Interviewer: The target is an FkbM domain-containing methyltransferase from Alphaproteobacteria: MQGRYEEIIALGGVPVVVDAGANIGAATIWFKQQYPKAAVVAVEPDPGNAEVLRMNVANLADIYVLEAAIGSENGFVSLISEGLGWAVQTERATSGIPIVTIDDAVGKVPNGVPFIAKIDIEGFERDLFSANTDWIDSMAAVIIEPHDWMLQGQYTSVPFQRAMGLRDFEMLHIGENIFYIR

The starting binder is a nanobody, numbered sequentially along its chain: QVQLVESGGGSVQAGGSLRLSCAASGTPLRLYPLGWFRQAPGKEREGVAALRVIPAGTYYADSVKGRFTVSLDNAKNTVYLQMNSLKPEDTALYYCAATRNWGGRYLDPSRYDYWGQGTQVTVSA

Folding the sequences together gives this model.
């Protein structure tokens, strides 16, 4: 990861971290601290979370907040509030909150070059990894928080396990995250 | 605004060589995936060669492997297509293109956002 970060900068590019499911910005802040010359595109579909996210990152340079869902192709989602008052899920809809792709998110950054994708999208990883997954090949790392433990019977981890298994990454399990690094 | 201008096309006999150039303005080409495409009369546009600087990669259509080489001159902000051992079936209008789409399939013309106007290559038997 550090080698790719430095290589992008040496070419005059801006390393882009896509923080998908940024919530209130904890991971966004952490990435900015680890990679000060990177831009972070923080994508959060919940308007309340996005408001808090903007406040939390207000004093940081090169943070792009998108009130959107990350998915396999453009479209819309609606928010689903079920049982767990703090866990907000999304599902595809004909209107509502826009879906942006990983390429759309990277494209928000002038001279942006893909670097890291952090994926914590409350089960919508099923959609994200179901199609159009070639963006994985541009990343130095993909970091995924699985949600099968809270969404039993939905198999939301199966598409990303399949997609990542087709690529040459080292896999590390640290805390709640699976790190795919190369 | 990205502008791409091809040059270096012309007529050659089979077995000859040409080097196509694509000069860019408005952005450094080294940051984006770059491709060369061609379209013969009555046929669909097809990918010929592509280059990505980071992560490094070059891609070639099977029909041109070993004969064509794509390269980038950072100082001139210019991408090249060196075409050797040319065949009549290489006759086409050649385009250079750039994309902000990082999701692979670099020989697929639907992946590209910015296009030049093309330069004609004609290879006679």
């Amino acid at each position: 990861m550090q080698g790719r970060y430095e290589e992008i900068i040496a070419l005059g590019g801006v390393p882009v971290v896509v923080d998908a499911g940024a919530n209130i910005g904890a991971a966004t802040i952490w990435f900015k601290q680890q990679y000060p010359k990177a831009a972070v595109v923080a994508v959060e579909p919940d308007p309340g979370n996005a408001e808090v996210l903007r406040m939390n990152v207000a004093n940081l340079a090169d943070i792009y907040v998108l009130e959107a869902a990350i998915g396999s192709e453009n479209g819309f989602v609606s928010l689903i509030s079920e049982g767990l008052g703090w866990a907000v899920q999304t599902e595809r809809a004909t209107s509502g909150i826009p879906i942006v792709t990983i390429d759309d998110a990277v494209g928000k950054v002038p001279n942006g070059v893909p670097f890291i994708a952090k994926i914590d999208i409350e089960g919508f990883e099923r959609d994200l990894f179901s199609a159009n997954t070639d963006w994985i090949d541009s990343m130095a790392a993909v970091i995924i928080e699985p949600h099968d433990w809270m969404l039993q019977g939905q198999y939301t981890s199966v598409p990303f396990q399949r997609a990542m298994g087709l690529r040459d990454f080292e896999m590390l399990h640290i805390g709640e995250n699976i790190f795919y690094i190369r | 605004q990205v502008q791409l201008v091809e040059s270096g096309g012309g007529s050659v006999q089979a077995g000859g060589s040409l080097r196509l150039s694509c000069a860019a303005s408005g952005t450094p080409l080294r940051l984006y995936p770059l491709g060369w495409f061609r379209q013969a009369p009555g046929k669909e546009r097809e990918g010929v060669a592509a280059l990505r600087v980071i992560p490094a990669g070059t891609y070639y259509a099977d029909s041109v492997k070993g004969r064509f080489t794509v390269s980038l001159d950072n100082a001139k902000n210019t991408v090249y297509l060196q075409m050797n051992s040319l065949k009549p079936e290489d006759t086409a209008l050649y385009y250079c293109a750039a994309t902000r789409n990082w999701g692979g399939r670099y020989l697929d013309p639907s992946r590209y956002d910015y296009w030049g106007q093309g330069t004609q290559v004609t290879v006679s038997a």

Designer: All structures and binding changes here come from a computational model judging predicted interfaces, not from measurement.

Interviewer: The first round puts arginine in place of the binder's Tyr32 and tyrosine in place of Trp102. Is it predicted to bind more poorly than the start?

Designer: No, more strongly, so it becomes the incumbent. In CDR3, Tyr102 keeps a backbone hydrogen bond to target Asp103 and adds one to Ser138, still resting on Pro114 but leaving Val113. Binder Pro55 and Asn101 gain packing against Ser138 and Asp103, respectively. Arg32, in CDR1, only grazes target Asn111, as tyrosine did. The smaller ring may seat CDR3 better, though neither swap is isolated.

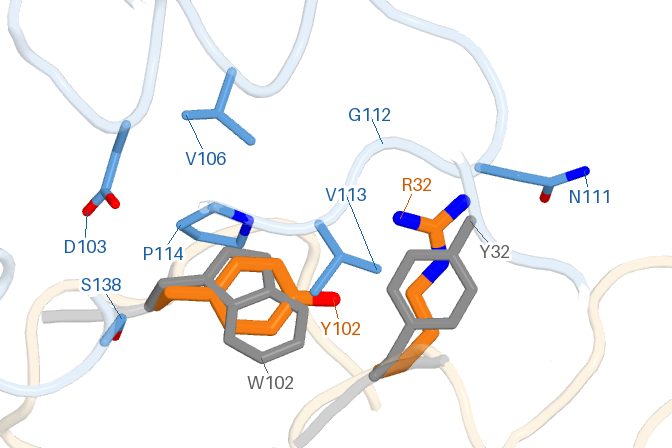
Tyrosine replacing Trp102 and arginine replacing Tyr32 near target Asp103, Asn111, Pro114 and Ser138, with old side chains gray, new ones orange and target residues blue. Each close-up shows one of several predicted models, with close polar atoms joined by dashes; the text goes by what most predictions agree on, which may be fewer bonds.

Interviewer: Does alanine in place of Pro55, with tyrosine in place of Asn101, make a better or worse predicted binder?

Designer: A worse one. In CDR2, Pro55 lies against target Ser138, whereas alanine only brushes Arg4 and Asp137. Neighboring Ile54 leaves the target's helical Arg4 and Glu7 for Val113, so proline's rigidity may hold this loop in position. Tyr101 contacts target Asp103 as asparagine does.

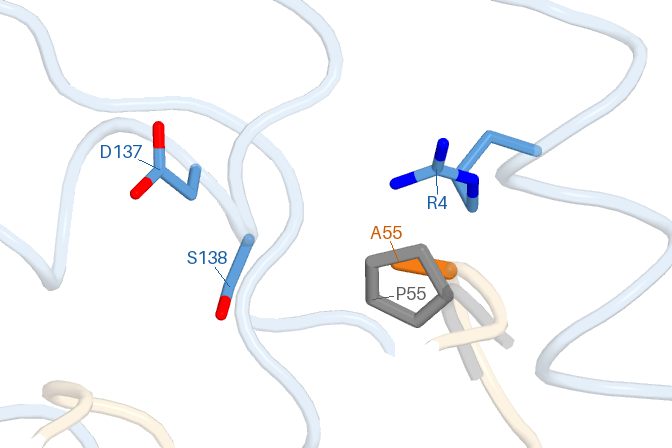
Alanine replacing Pro55, with target Arg4, Asp137 and Ser138.

Interviewer: Would tyrosine in place of Asn101, now with isoleucine in place of Leu34, outcompete the incumbent?

Designer: The model suggests it would, and both swaps carry forward. Tyr101 still packs against target Asp103, perhaps offering a broader surface. Binder position 34 has no stable target contact either way, so any effect is probably internal. The contacts don't explain the gain, but it points to Ala55 as the previous round's likely liability.

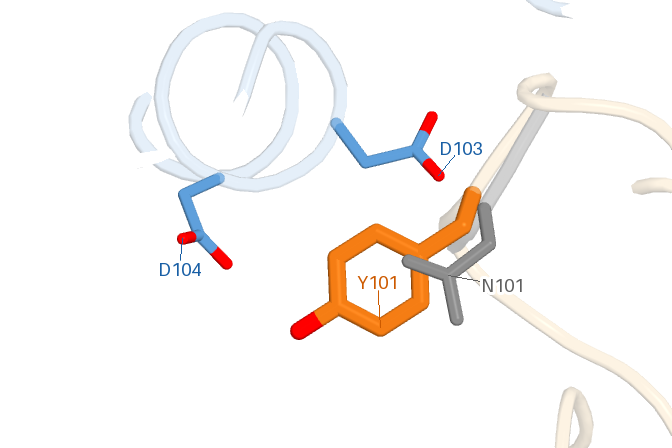
Tyrosine replacing Asn101, with target Asp103 and Asp104.

Interviewer: What do leucine in place of Val53 and glutamate in place of Tyr101 do to predicted affinity?

Designer: They reduce it sharply. Glu101 puts a negative charge beside target Asp103, where repulsion is likely. In CDR2, position 53 trades a faint touch on target Leu11 for one on Glu7, and binder Ile54 loses Arg4, so either swap could contribute.

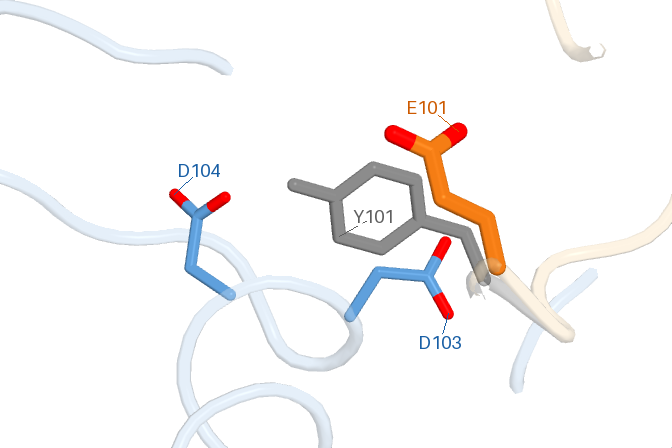
Glutamate replacing Tyr101, with target Asp103 and Asp104.

Interviewer: Take aspartate in place of Tyr101 and proline in place of Gly104. Is binding expected to be poorer than the incumbent's?

Designer: Yes, much poorer. The model cannot place this binder reliably, so there are no new contacts to read. Aspartate could be repelled by target Asp103, and proline could distort CDR3 where glycine skims target Asp134, but both are conjecture.

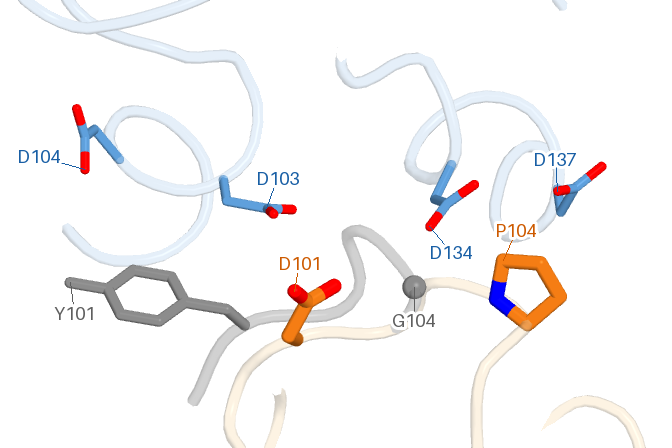
Aspartate replacing Tyr101 and proline replacing Gly104, with target Asp103, Asp104, Asp134 and Asp137.

Interviewer: With leucine in place of Pro28 and phenylalanine in place of Tyr102, is the prediction better or worse?

Designer: Better, and this is the new incumbent. Phe102 retains packing on target Val113 and Pro114, which the incumbent's tyrosine also reaches, and its backbone bonds to Ser138 as well as Asp103. A ring without a hydroxyl plausibly suits that nonpolar strand. In CDR1, Leu28 grazes target Leu11 where proline grazed Asn111, and it may share the credit.

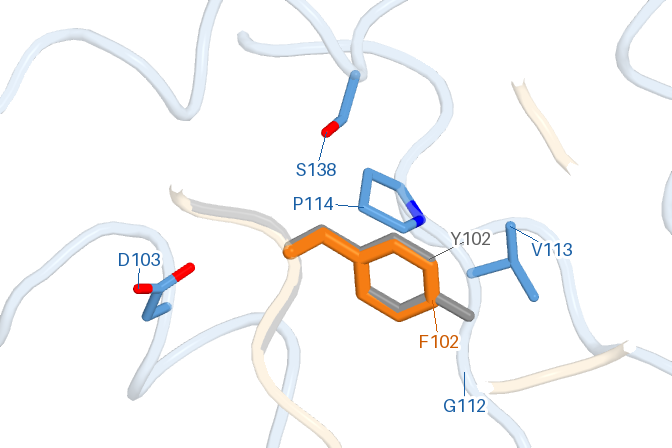
Phenylalanine replacing Tyr102, with target Asp103, Val113, Pro114 and Ser138.

Interviewer: Would a binder with lysine in place of Arg100 and asparagine in place of Gly103 beat the incumbent?

Designer: No, it is predicted to lose by a wide margin. Binder Gly103 bonds to target Asp103 through its backbone. Asparagine also bonds to that aspartate and packs against it, but Phe102 loses its own backbone bond there, suggesting that the added side chain displaces the loop. Position 100 remains at the fringe of target Gly107.

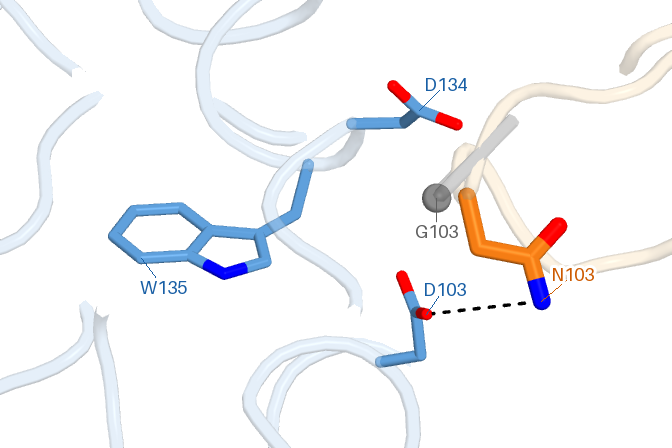
Asparagine replacing binder Gly103, with target Asp103, Asp134 and Trp135.

Interviewer: How do serine in place of Tyr101 and tyrosine in place of Phe102 affect computed affinity?

Designer: They lower it. Ser101 makes a hydrogen bond to target Asp103 but gives up the ring's packing. Tyr102 keeps the backbone bonds and Pro114 while losing target Val113. The new polar contact apparently doesn't repay the lost packing.

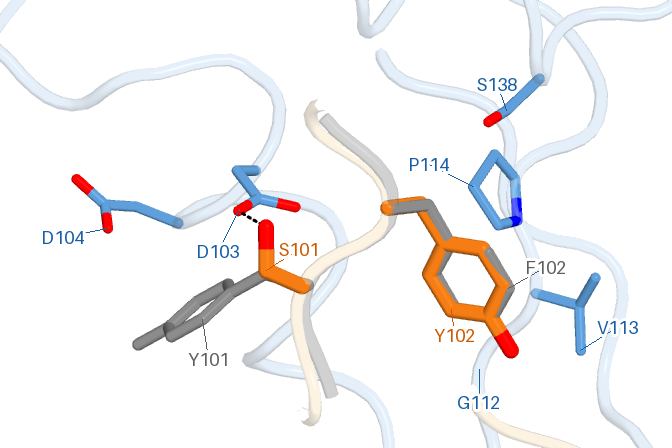
Serine replacing Tyr101 and tyrosine replacing Phe102, with target Asp103, Val113, Pro114 and Ser138.

Interviewer: Is modelled binding weaker with proline in place of Leu28 and tryptophan in place of Phe102?

Designer: Yes, it is weaker. Both swaps restore starting residues. Trp102 covers target Val113, Pro114 and Ser138 but lacks the backbone bond to Ser138, perhaps because its bulk holds the loop away. Pro28 shifts its light touch from target Leu11 back to Asn111.

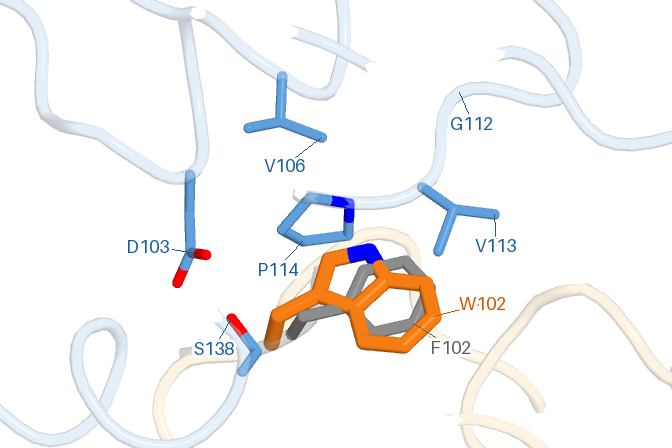
Tryptophan replacing Phe102, with target Asp103, Val113, Pro114 and Ser138.

Interviewer: Do isoleucine in place of Leu31 and lysine in place of Tyr101 help or hurt the prediction?

Designer: They hurt it. In CDR1, Leu31 fits against target Leu11, Gly12, Gly13 and Asn111. Isoleucine, branching nearer the backbone, drops Gly12 and picks up Val113, while binder Pro55 gains Arg4. Lys101 packs against target Asp103 without forming a salt bridge, so an opposite charge is no guarantee of improvement.

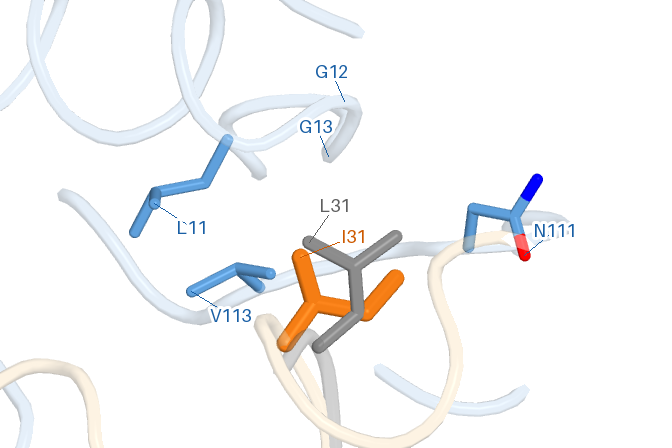
Isoleucine replacing Leu31, with target Leu11, Gly12, Gly13, Asn111 and Val113.

Interviewer: Would tyrosine in place of Arg32, with serine in place of Tyr101, win against the incumbent?

Designer: No, it is expected to lose. Tyr32 bonds to target Asn111, where arginine has no lasting contact, and Ser101 bonds to target Asp103. Binder Leu31 gains Val113 and Pro55 gains Arg4. However, Tyr101's packing disappears and Phe102 slips off Val113. Both serine variants fall short, which suggests the ring is worth more than a hydrogen bond.

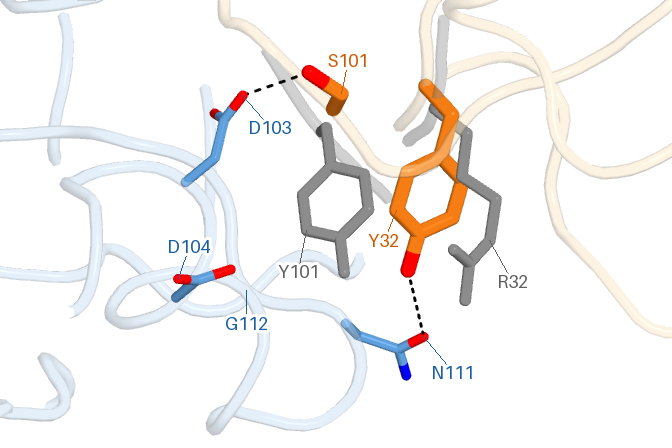
Tyrosine replacing Arg32 and serine replacing Tyr101, with target Asp103, Asp104 and Asn111.

Interviewer: What happens to predicted affinity with leucine in place of Phe102 and asparagine in place of the binder's Arg111?

Designer: It falls steeply. Arg111, in CDR3, forms a salt bridge with target Asp103, and asparagine makes no dependable contact. Leu102 keeps target Pro114 and the bond to Ser138 but loses Val113 and the bond to Asp103. Both swaps loosen the hold on that aspartate, so the cost can't be assigned to one.

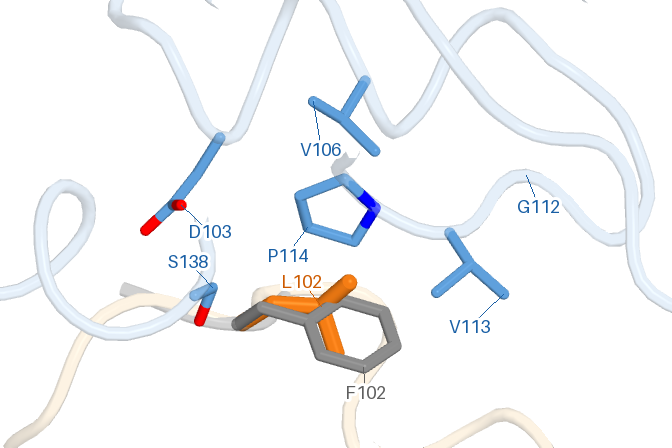
Leucine replacing Phe102, with target Asp103, Val113, Pro114 and Ser138.

Interviewer: Should isoleucine in place of Leu28 and threonine in place of Gly103 bind more poorly, according to the model?

Designer: Yes, far more poorly. Thr103 bonds to target Asp103 and presses against it, Asp134 and Trp135. As with asparagine, added contacts accompany a large loss, so this spot may fit only glycine's size or flexibility. CDR1 also retreats: Ile28 loses its touch on target Leu11, and Arg30 stops packing there.

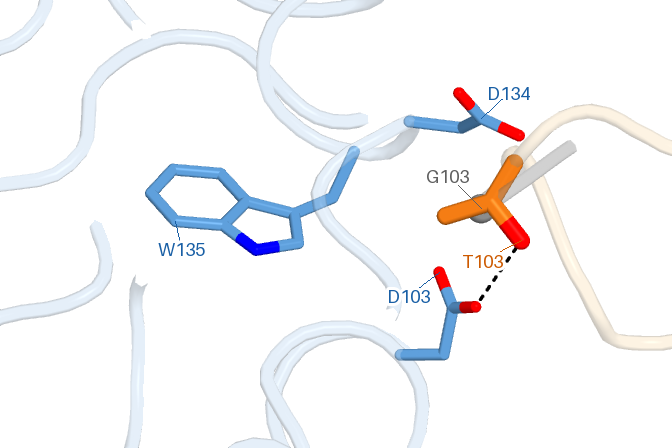
Threonine replacing binder Gly103, with target Asp103, Asp134 and Trp135.

Interviewer: Is the binder predicted to be better or worse with isoleucine in place of Pro55 and valine in place of Tyr101?

Designer: Much worse. Ile55 keeps target Ser138 and adds Arg4, but Ile54 leaves Arg4 and Glu7 for Val113, just as it does beside alanine. That supports a shaping role for proline. Val101 still touches target Asp103, yet Phe102 loses its backbone bond there, so both loops seem disturbed.

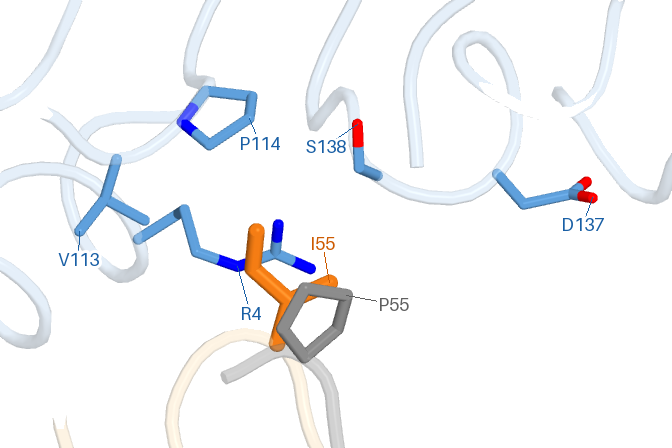
Isoleucine replacing Pro55, with target Arg4, Val113, Asp137 and Ser138.

Interviewer: Would phenylalanine in place of Leu31 and lysine in place of Phe102 outcompete the incumbent?

Designer: No, it is predicted to trail far behind, with no trustworthy bound arrangement. Phenylalanine might crowd leucine's site by target Gly12 and Gly13, and lysine might put a charge against nonpolar Val113 and Pro114, but there are no contacts to confirm either idea.

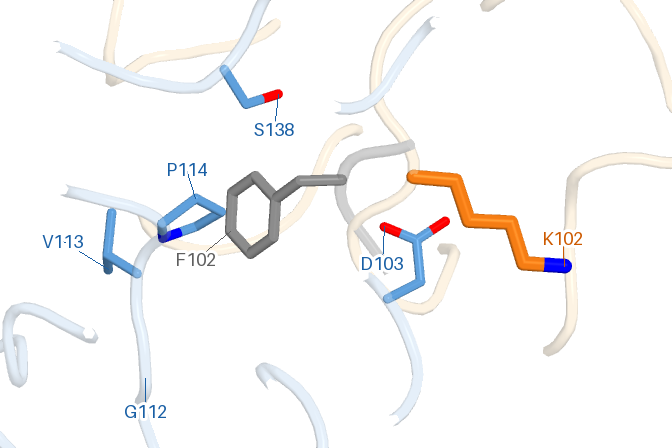
Lysine replacing Phe102, with target Asp103, Val113, Pro114 and Ser138.

Interviewer: Which design comes out best overall?

Designer: The incumbent from round six, carrying Leu28, Arg32, Ile34, Tyr101 and Phe102. Its modelled interface is confident, and it is predicted to bind far better than the start: QVQLVESGGGSVQAGGSLRLSCAASGTLLRLRPIGWFRQAPGKEREGVAALRVIPAGTYYADSVKGRFTVSLDNAKNTVYLQMNSLKPEDTALYYCAATRYFGGRYLDPSRYDYWGQGTQVTVSA

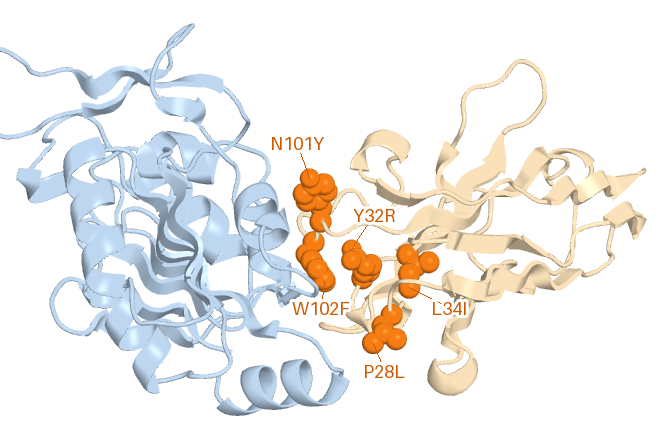
The whole final complex, with the target pale blue, the binder pale orange and side chains that differ from the start as orange spheres.

Interviewer: What does this target want from a binder?

Designer: The predictions favor a CDR3 gathered around target Asp103: tyrosine at 101 to pack against it, glycine at 103 for a backbone bond, and arginine at 111 for a salt bridge. At 102 they favor phenylalanine, covering target Val113 and Pro114 while its backbone bonds to Asp103 and Ser138.

In CDR1, they favor keeping Arg30, which bonds to target Leu11's backbone, and Leu31 against the adjoining glycine loop. In CDR2, hydrophobic Ile54 lies along the target helix from Arg4 to Leu11, apparently positioned by Pro55.

They disfavor acidic or small residues at binder position 101, side chains at 103, nonaromatic residues at 102 and replacing Pro55. Because the swaps come in pairs, each preference is an inference, but preserving loop shape and packing generally fares better than adding contacts.